# Side-chain changes in a nanobody directed at a cupin domain

The nanobody covers a patch of β-strands and adjoining loops on its target, an (S)-ureidoglycine aminohydrolase cupin domain-containing protein. The strands present aromatic and charged side chains close together, while the loops add leucine, proline and polar groups. All structures shown here, and all gains, losses and neutral effects, are computed estimates rather than measurements.

Target sequence: MTPIVKRLTADTEFSPQTPVAQPLGDVISQTRVAISQVLEDPRVSLGLWECTPGTWRRQVLQAEYSYFISGKGQFTPDEGEPIHFQGGDAVYFAPGTTGVWNIEETVTKHYFIVG

Starting nanobody sequence: QVQLVESGGGLVQPGGSLRLSCVASGFSLSSSPSLSVGWFRQAPGKEREGLSLIYNFGGGATSYSDSVKGRFTISRDNAKNTVYLQMNSLKPEDTAVYYCVAIDNIDTNLNVYWGQGTQVTVSS

Backbone model:
């Protein structure tokens, strides 16, 4: 078995933009991803994510750590207070979290998910 | 209903070749820009091992594990909604159940779909 230590770079291009599934307003956020998929374990994905301004409902399926590189906004869980973020902030989302994104300025984040 | 169905497995002698196919139904392999599709295998008594992925993003990039690089080639035919694994220079160590997998990363939510698997046996 070969040891797995990888330098994470954005070797893949971003996907085309895709509108969010559950927008809550007239401005519909667009998202795209540059994935560094871990071939050894399909339950793991990591890479870059971009989201343009808008308000939209999100359900979090897997545990997620996200480090926000740039942009700003807030995430309001269905139960609890809004969490404001900007570049330099990190957020953990537990599996099963539901709530609302309000993206004020285009966000880029480095994410790590495991399910 | 999302389904992945593998075919093309069987018994082959060492040094031989097989071509596996995976037909997707209930979704299009080309419809999601964040989708990857590929092949994993599990040999008796071993953990599941990733072999190869082909991506809808990154210019259609492919990846291979070191154990199969140079011997296996992944490809796809979007018109037939099918992904293939060409396996050459097969060894007894390649004996395993081979699984098709589709992985879609939508808004950092990971949706993973597995086929039922097809047996490949490399034996003299």
């Amino acid at each position: 078995m070969t040891p797995i230590v990888k330098r994470l770079t954005a070797d893949t291009e971003f996907s085309p933009q895709t509108p969010v599934a559950q927008p809550l307003g007239d401005v519909i956020s667009q998202t795209r991803v540059a994935i560094s998929q871990v071939l050894e374990d399909p339950r793991v994905s990591l890479g870059l994510w971009e989201c343009t301004p808008g308000t939209w409902r999100r359900q979090v399926l897997q545990a997620e750590y996200s480090y926000f590189i740039s942009g700003k906004g807030q995430f309001t869980p269905d139960e609890g207070e809004p969490i404001h973020f900007q570049g330099g902030d990190a957020v953990y989302f537990a599996p099963g979290t539901t709530g609302v994104w309000n993206i004020e300025e285009t966000v880029t984040k480095h994410y790590f998910i495991v399910g | 209903q999302v389904q992945l169905v593998e075919s093309g497995g069987g018994l082959v002698q060492p040094g031989g070749s097989l071509r596996l196919s995976c037909v997707a139904s209930g979704f299009s392999l080309s419809s999601s820009p964040s989708l990857s599709v590929g092949w994993f295998r599990q040999a008796p008594g071993k953990e599941r091992e990733g072999l190869s992925l082909i991506y809808n993003f990154g210019g259609g990039a492919t990846s291979y594990s070191d154990s199969v690089k140079g011997r296996f080639t992944i490809s796809r035919d979007n018109a037939k909604n099918t992904v293939y694994l060409q396996m050459n220079s097969l060894k007894p160590e390649d004996t395993a159940v081979y699984y098709c997998v589709a992985i879609d990363n939508i808004d950092t939510n990971l949706n993973v779909y597995w086929g039922q698997g097809t047996q490949v046996t490399v034996s003299s």

Residues are numbered sequentially along each chain, without an antibody numbering scheme. The binder's third complementarity-determining region (CDR3) lies against the aromatic and charged patch, which includes target Trp49, Trp56, Arg58, Glu64 and Tyr111. CDR1 and CDR2 cover target Ser15, Pro16, Ile35 and Gln37, and framework side chains rest on target Leu39 and Pro42. Each mutant is made from, and compared with, the template: the best design so far, initially the starting sequence.

(1) N109G is predicted to render the binder less potent at binding the target. In CDR3, Asn109 hydrogen-bonds to target Arg58 and to the backbone of Gln59 and Leu61, and also rests against Leu61. Glycine has no side chain to offer these partners, which probably explains the loss, although the mutant cannot be placed reliably on the target.

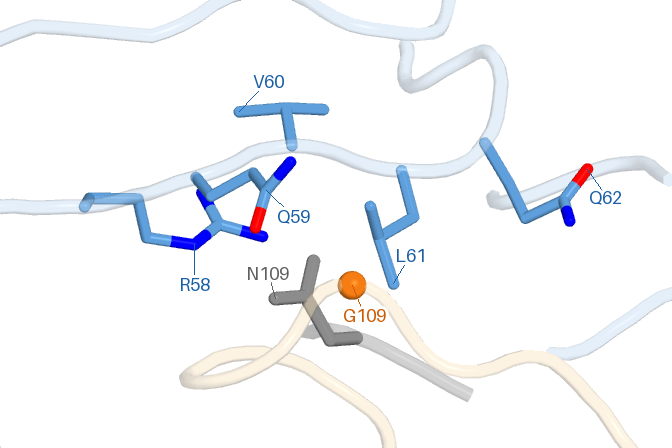
N109G beside target Arg58, Gln59 and Leu61, with the old side chain in gray, the new residue in orange and target residues in blue. The close-ups each come from a single predicted structure, whose polar contacts are dashed; the description keeps to bonds found in a majority of the models.

(2) In mutant L110G, predicted target binding is greatly diminished. Leu110 of CDR3 lies against target Arg43, Ser45 and Ile113, and its backbone hydrogen-bonds to Gln62. No dependable complex emerges with glycine, which presumably removes that packing and loosens the loop.

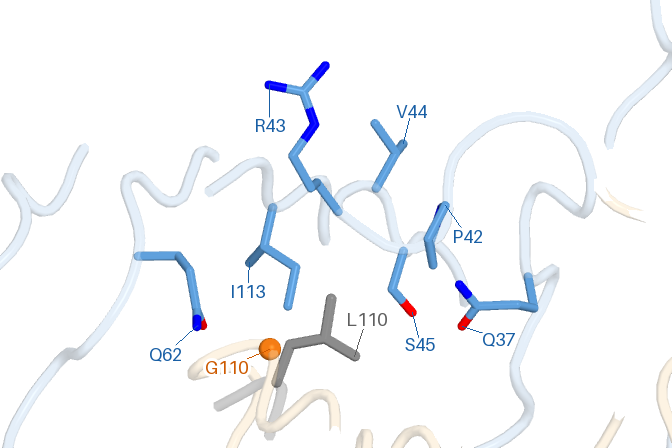
L110G laid onto the template's pose, near target Arg43, Ser45, Gln62 and Ile113.

(3) Here G59K/L110P is examined, and modelled binding is diminished by it. Gly59 in CDR2 only grazes target Glu13. Proline at binder position 110 removes both the leucine side chain and a backbone NH, making it the likelier cause, but the mutant's placement is uncertain and the changes cannot be separated.

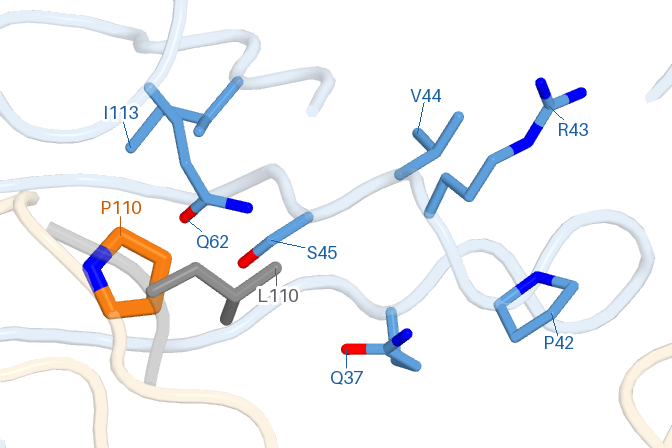
L110P with target Pro42, Arg43, Ser45, Gln62 and Ile113.

(4) The L110Q/N111I variant is predicted to be a much weaker binder than the template. Glutamine puts a polar amide where binder Leu110 met target Ile113, while the neighboring binder Asn111 had scarcely reached target Leu61. Lost nonpolar packing is plausible, but the bound arrangement is unresolved and either change could contribute.

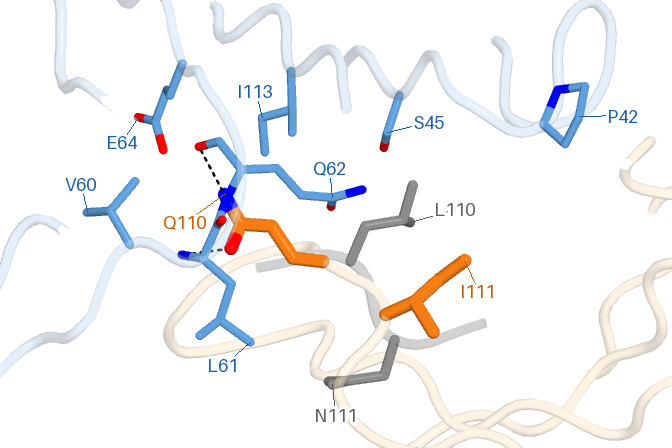
L110Q/N111I with target Ser45, Leu61, Gln62 and Ile113.

(5) Following D107Y, the binder is expected to bind more weakly. Asp107 of CDR3 hydrogen-bonds to target Thr31, leans on Trp56 and bonds to Arg58 through its own backbone. A bulky tyrosine ring may not fit where the short carboxylate sits, though there is no trustworthy pose to confirm this.

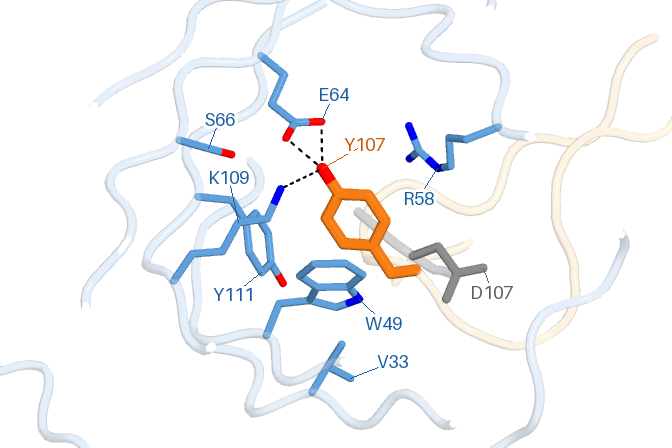
D107Y with target Trp49, Arg58, Glu64 and Tyr111.

(6) When N109Y is tried, binding drops sharply in the model. Tyrosine cannot reproduce the compact amide with which binder Asn109 engages the backbone of target Gln59 and Leu61. The mutant finds no convincing position, so any crowding of that loop remains an inference.

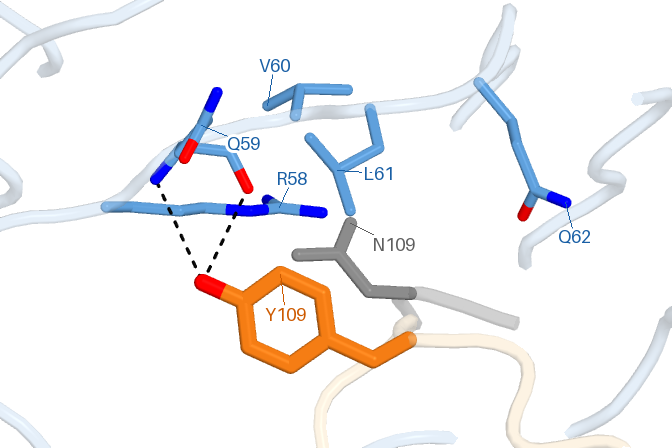
N109Y beside the target segment from Arg58 to Gln62.

(7) G58I/T108D renders the binder less potent, according to the prediction. Gly58 in CDR2 hardly meets target Glu13, whereas Thr108 in CDR3 nestles against target Trp49 and Tyr111 and hydrogen-bonds to Arg58 and Glu64. Aspartate could be repelled by that glutamate, but with an unsettled pose and a second change, the cause stays open.

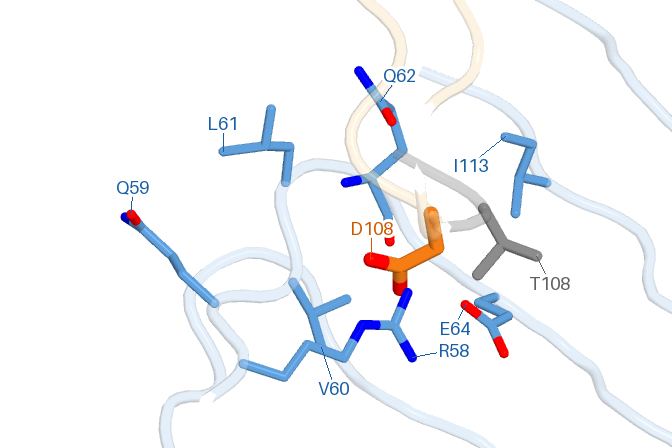
T108D laid onto the template's pose, near target Arg58, Gln62 and Glu64.

(8) In mutant S34K/F57Y, computed binding is greatly diminished. Ser34 in CDR1 skims target Val33 and Ile35, and Phe57 in CDR2 sits against target Ser15 and Ile35. The changes bring a charge and a hydroxyl toward a largely nonpolar patch, where either might be costly to bury. No reliable complex is available to distinguish them.

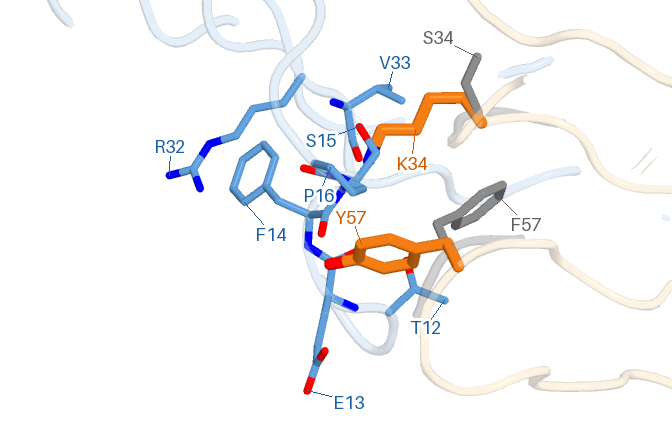
S34K/F57Y laid onto the template's pose, near target Thr12, Ser15, Pro16 and Val33.

(9) Here I103F is examined, and predicted binding is severely diminished by it. Ile103, near the base of CDR3, contacts target Gln37 and Pro42. A broad, rigid ring may be hard to accommodate there, although the mutant's geometry is too uncertain to show a clash.

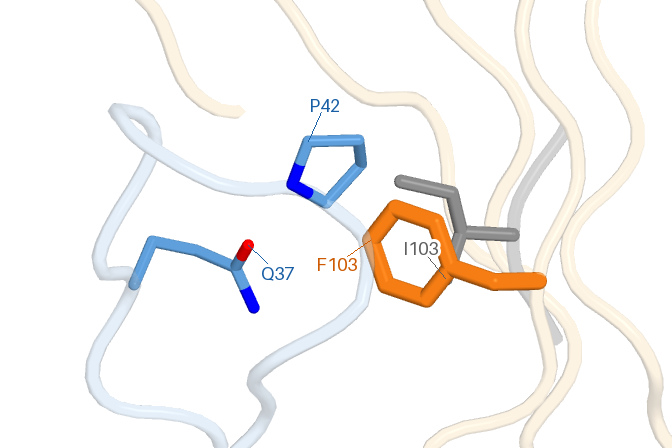
I103F with target Gln37 and Pro42.

(10) The I103P/L110I variant is modelled as a far weaker binder than the template. Proline constrains the binder backbone near target Gln37 and Pro42, and isoleucine moves the branch point of the side chain facing target Ser45 and Ile113. Either could unseat CDR3, and no credible bound arrangement is obtained.

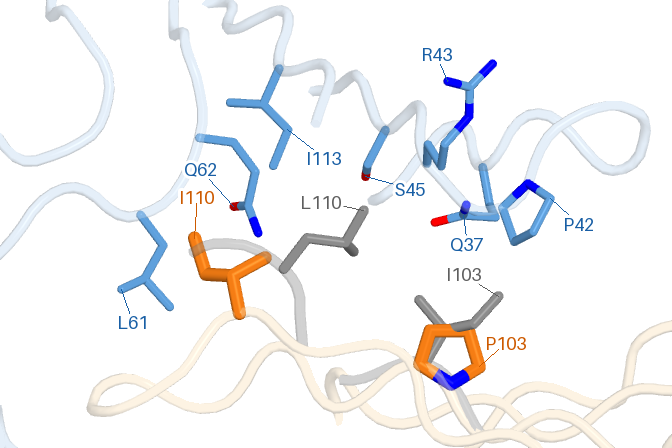
I103P/L110I laid onto the template's pose, near target Gln37, Pro42, Ser45 and Ile113.

(11) Following Y55F/G58Y, the binder is predicted to bind about as strongly as before. In CDR2, Phe55 settles against target Gln37, which binder Tyr55 only brushed. Binder Tyr58 reaches much further than glycine, covering target Thr12, Glu13 and Ile35 and hydrogen-bonding to the Ile35 backbone. Binder Thr108 also gains a backbone bond to target Arg58. The contacts do not explain why these additions bring no benefit, and neither change is kept.

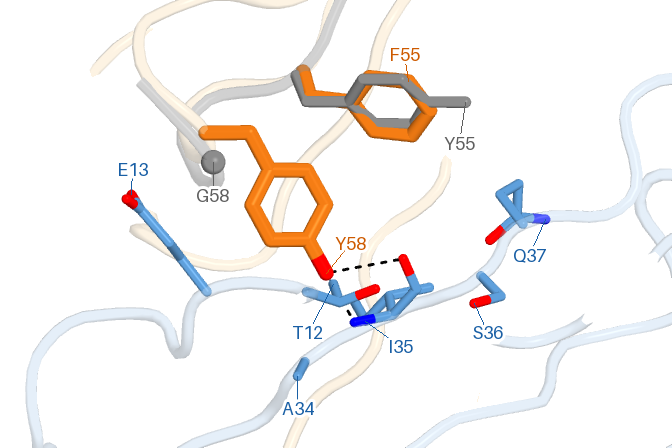
Y55F/G58Y with target Thr12, Glu13, Ile35 and Gln37.

(12) When D107L/T108K is tried, modelled binding drops steeply. Leucine cannot make the hydrogen bond from binder Asp107 to target Thr31, and replacing binder Thr108 with lysine brings a long, positive side chain toward target Arg58. Both are plausible liabilities, but the mutant has no well-defined pose.

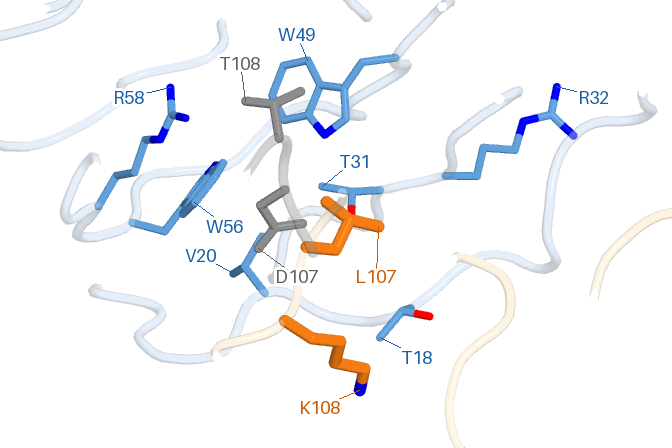
D107L/T108K laid onto the template's pose, near target Thr31, Trp49, Trp56 and Arg58.

(13) N105I is predicted to render the binder more potent at binding the target. Asn105 in CDR3 touched target Ile35 and hydrogen-bonded to target Ser45 and Tyr111. Isoleucine gives up those bonds and lies against target Val33 and Ile35. A polar group must shed water to enter an interface, so nonpolar packing may be the better bargain here. N105I enters the template.

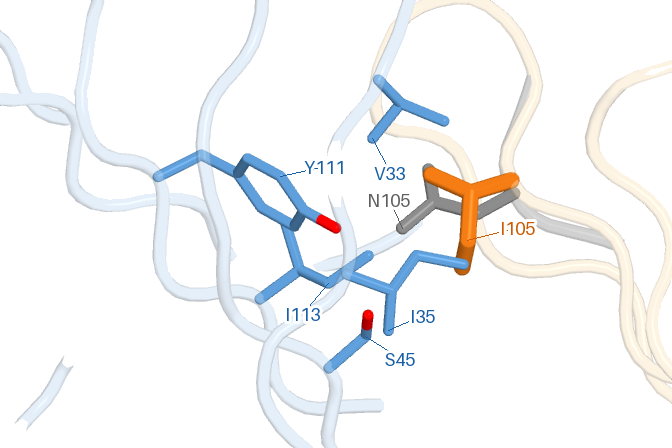
N105I with target Val33, Ile35, Ser45 and Tyr111.

(14) In mutant T108S, predicted binding is diminished. Serine keeps the contact with target Trp49 and the bond to Glu64, bonds to target Lys109, and holds Arg58 through the binder backbone. However, it loses threonine's packing against target Tyr111. Binder Ile105 also leaves target Ile35, and binder Asp107 trades its backbone bond to target Arg58 for a bond to the Ala21 backbone. Threonine's methyl group seems both to fill space and to steady the loop.

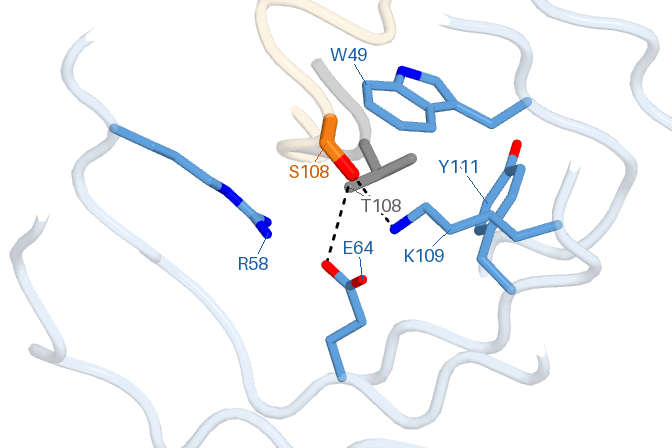
T108S with target Trp49, Arg58, Glu64, Lys109 and Tyr111.

(15) Here N109S is examined, and computed binding is greatly diminished by it. Serine still touches target Leu61, but asparagine's hydrogen bonds to the backbone of target Gln59 and Leu61 disappear. Polarity alone appears insufficient: the position seems to need the reach and geometry of the amide.

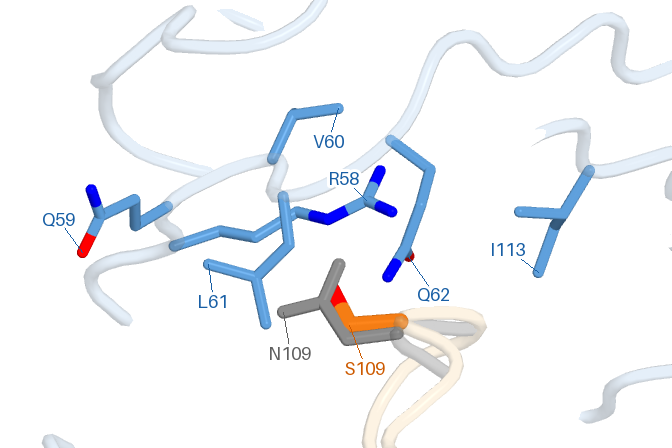
N109S with target Arg58, Gln59, Val60 and Leu61.

(16) The D107V/N109S variant is expected to be a much weaker binder than the template. It repeats the serine that lost the bonds to the target backbone and adds a branched, nonpolar residue where binder Asp107 met target Trp56 and Arg58. Its placement is doubtful, and because N109S alone is so costly, valine's share is unknown.

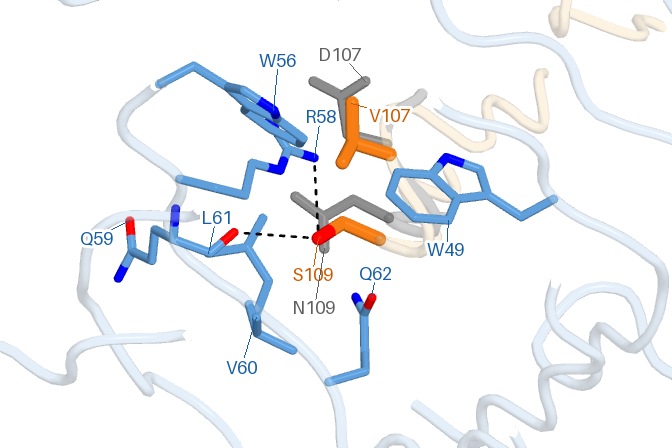
D107V/N109S with target Trp56, Arg58, Gln59 and Leu61.

(17) F57L/T108D renders the binder less potent in the model. Binder Leu57 keeps phenylalanine's contacts with target Thr12 and Ser15 but loses Ile35. Binder Asp108 forms salt bridges with target Arg58 and Lys109, yet sits near the like-charged Glu64 and no longer touches target Tyr111. Elsewhere, binder Phe40 parts from target Leu39, and binder Asp107 loses its backbone bond to target Arg58. The salt bridges apparently fail to offset these combined costs.

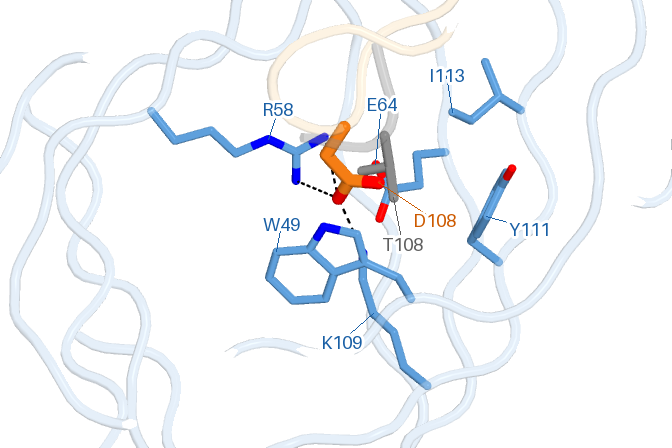
T108D with target Trp49, Arg58, Glu64, Lys109 and Tyr111.

(18) When D107S is tried, predicted binding drops sharply. In the current template, Asp107 rests on target Trp56 and makes a backbone bond to Arg58. Serine could in principle keep that bond, yet it yields no reliable complex. Since both small serine and large tyrosine fare poorly, aspartate's particular charge and shape probably matter.

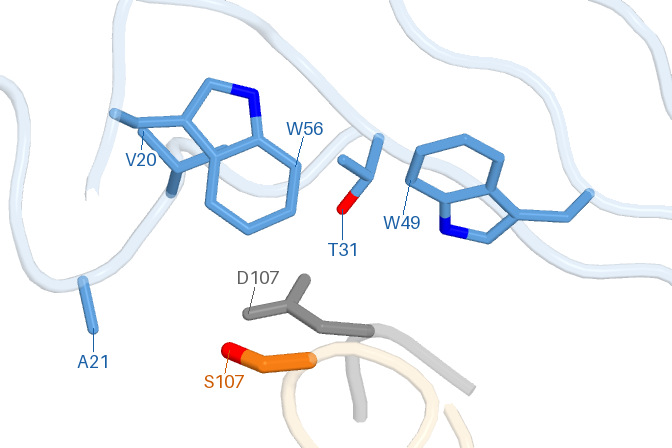
D107S with target Val20, Ala21, Thr31 and Trp56.

(19) I103K/N111Y is predicted to render the binder more potent. In this template, binder Ile103 only grazes target Val38, and the lysine similarly just reaches Gln37. Binder Tyr111 lies against target Leu61, which asparagine scarcely met. Binder Leu53 gains contact with target Gln37, while binder Phe40, Ile105 and Leu110 lose contact with target Leu39, Ile35 and Arg43, respectively. The new aromatic packing is a reasonable explanation, but neither change is tested alone. Both are carried forward.

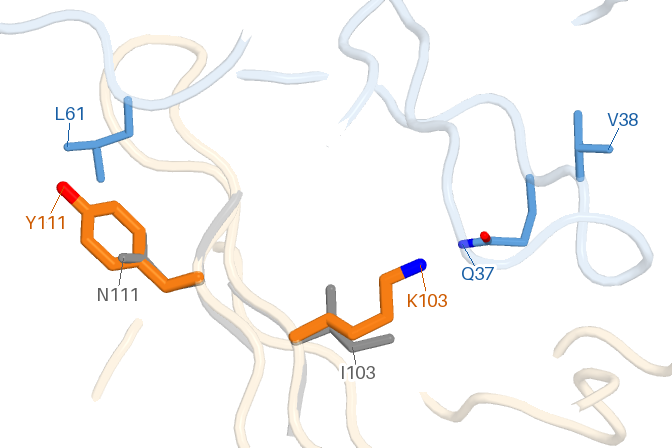
I103K/N111Y with target Gln37, Val38 and Leu61.

The best design overall is I103K/N105I/N111Y. It is predicted to bind far better than the starting nanobody, and its interface is modelled with moderate confidence.

Final sequence: QVQLVESGGGLVQPGGSLRLSCVASGFSLSSSPSLSVGWFRQAPGKEREGLSLIYNFGGGATSYSDSVKGRFTISRDNAKNTVYLQMNSLKPEDTAVYYCVAKDIIDTNLYVYWGQGTQVTVSS

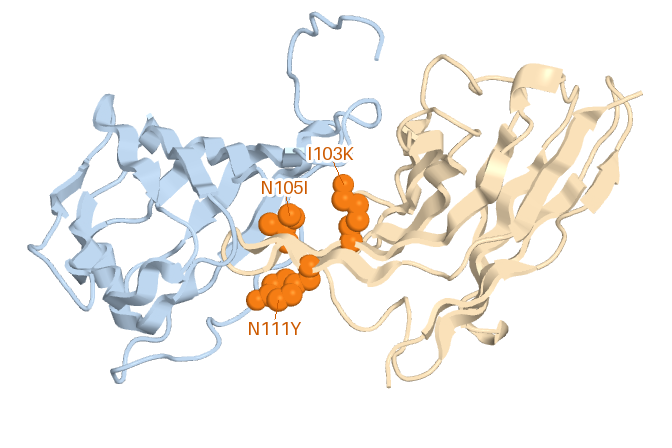
The final complex, with the target in pale blue, the binder in pale orange and the I103K/N105I/N111Y side chains as orange spheres.

The predictions favor a binder whose interface is carried by CDR3 positions 107 to 110. They prefer aspartate at 107 beside target Thr31 and Trp56, and threonine at 108 to combine packing on aromatic rings with hydrogen bonds to charged groups. They also prefer asparagine at 109, to reach the backbone of target Gln59 and Leu61, and leucine at 110, although its only clear final contact is a backbone bond to target Gln62. Around this core, they favor nonpolar isoleucine at 105, despite its contacts fading in the final model, and lysine at 103 together with tyrosine at 111.

The changes to avoid, on these predictions, are those that shrink or enlarge the core side chains, along with phenylalanine at binder position 103. Charge at 108, proline in CDR3 and added polarity at 34 and 57 are also suspect, though they appear only in paired changes. Extra contacts from CDR2 need not improve predicted binding, so preserving the close fit of CDR3 comes first.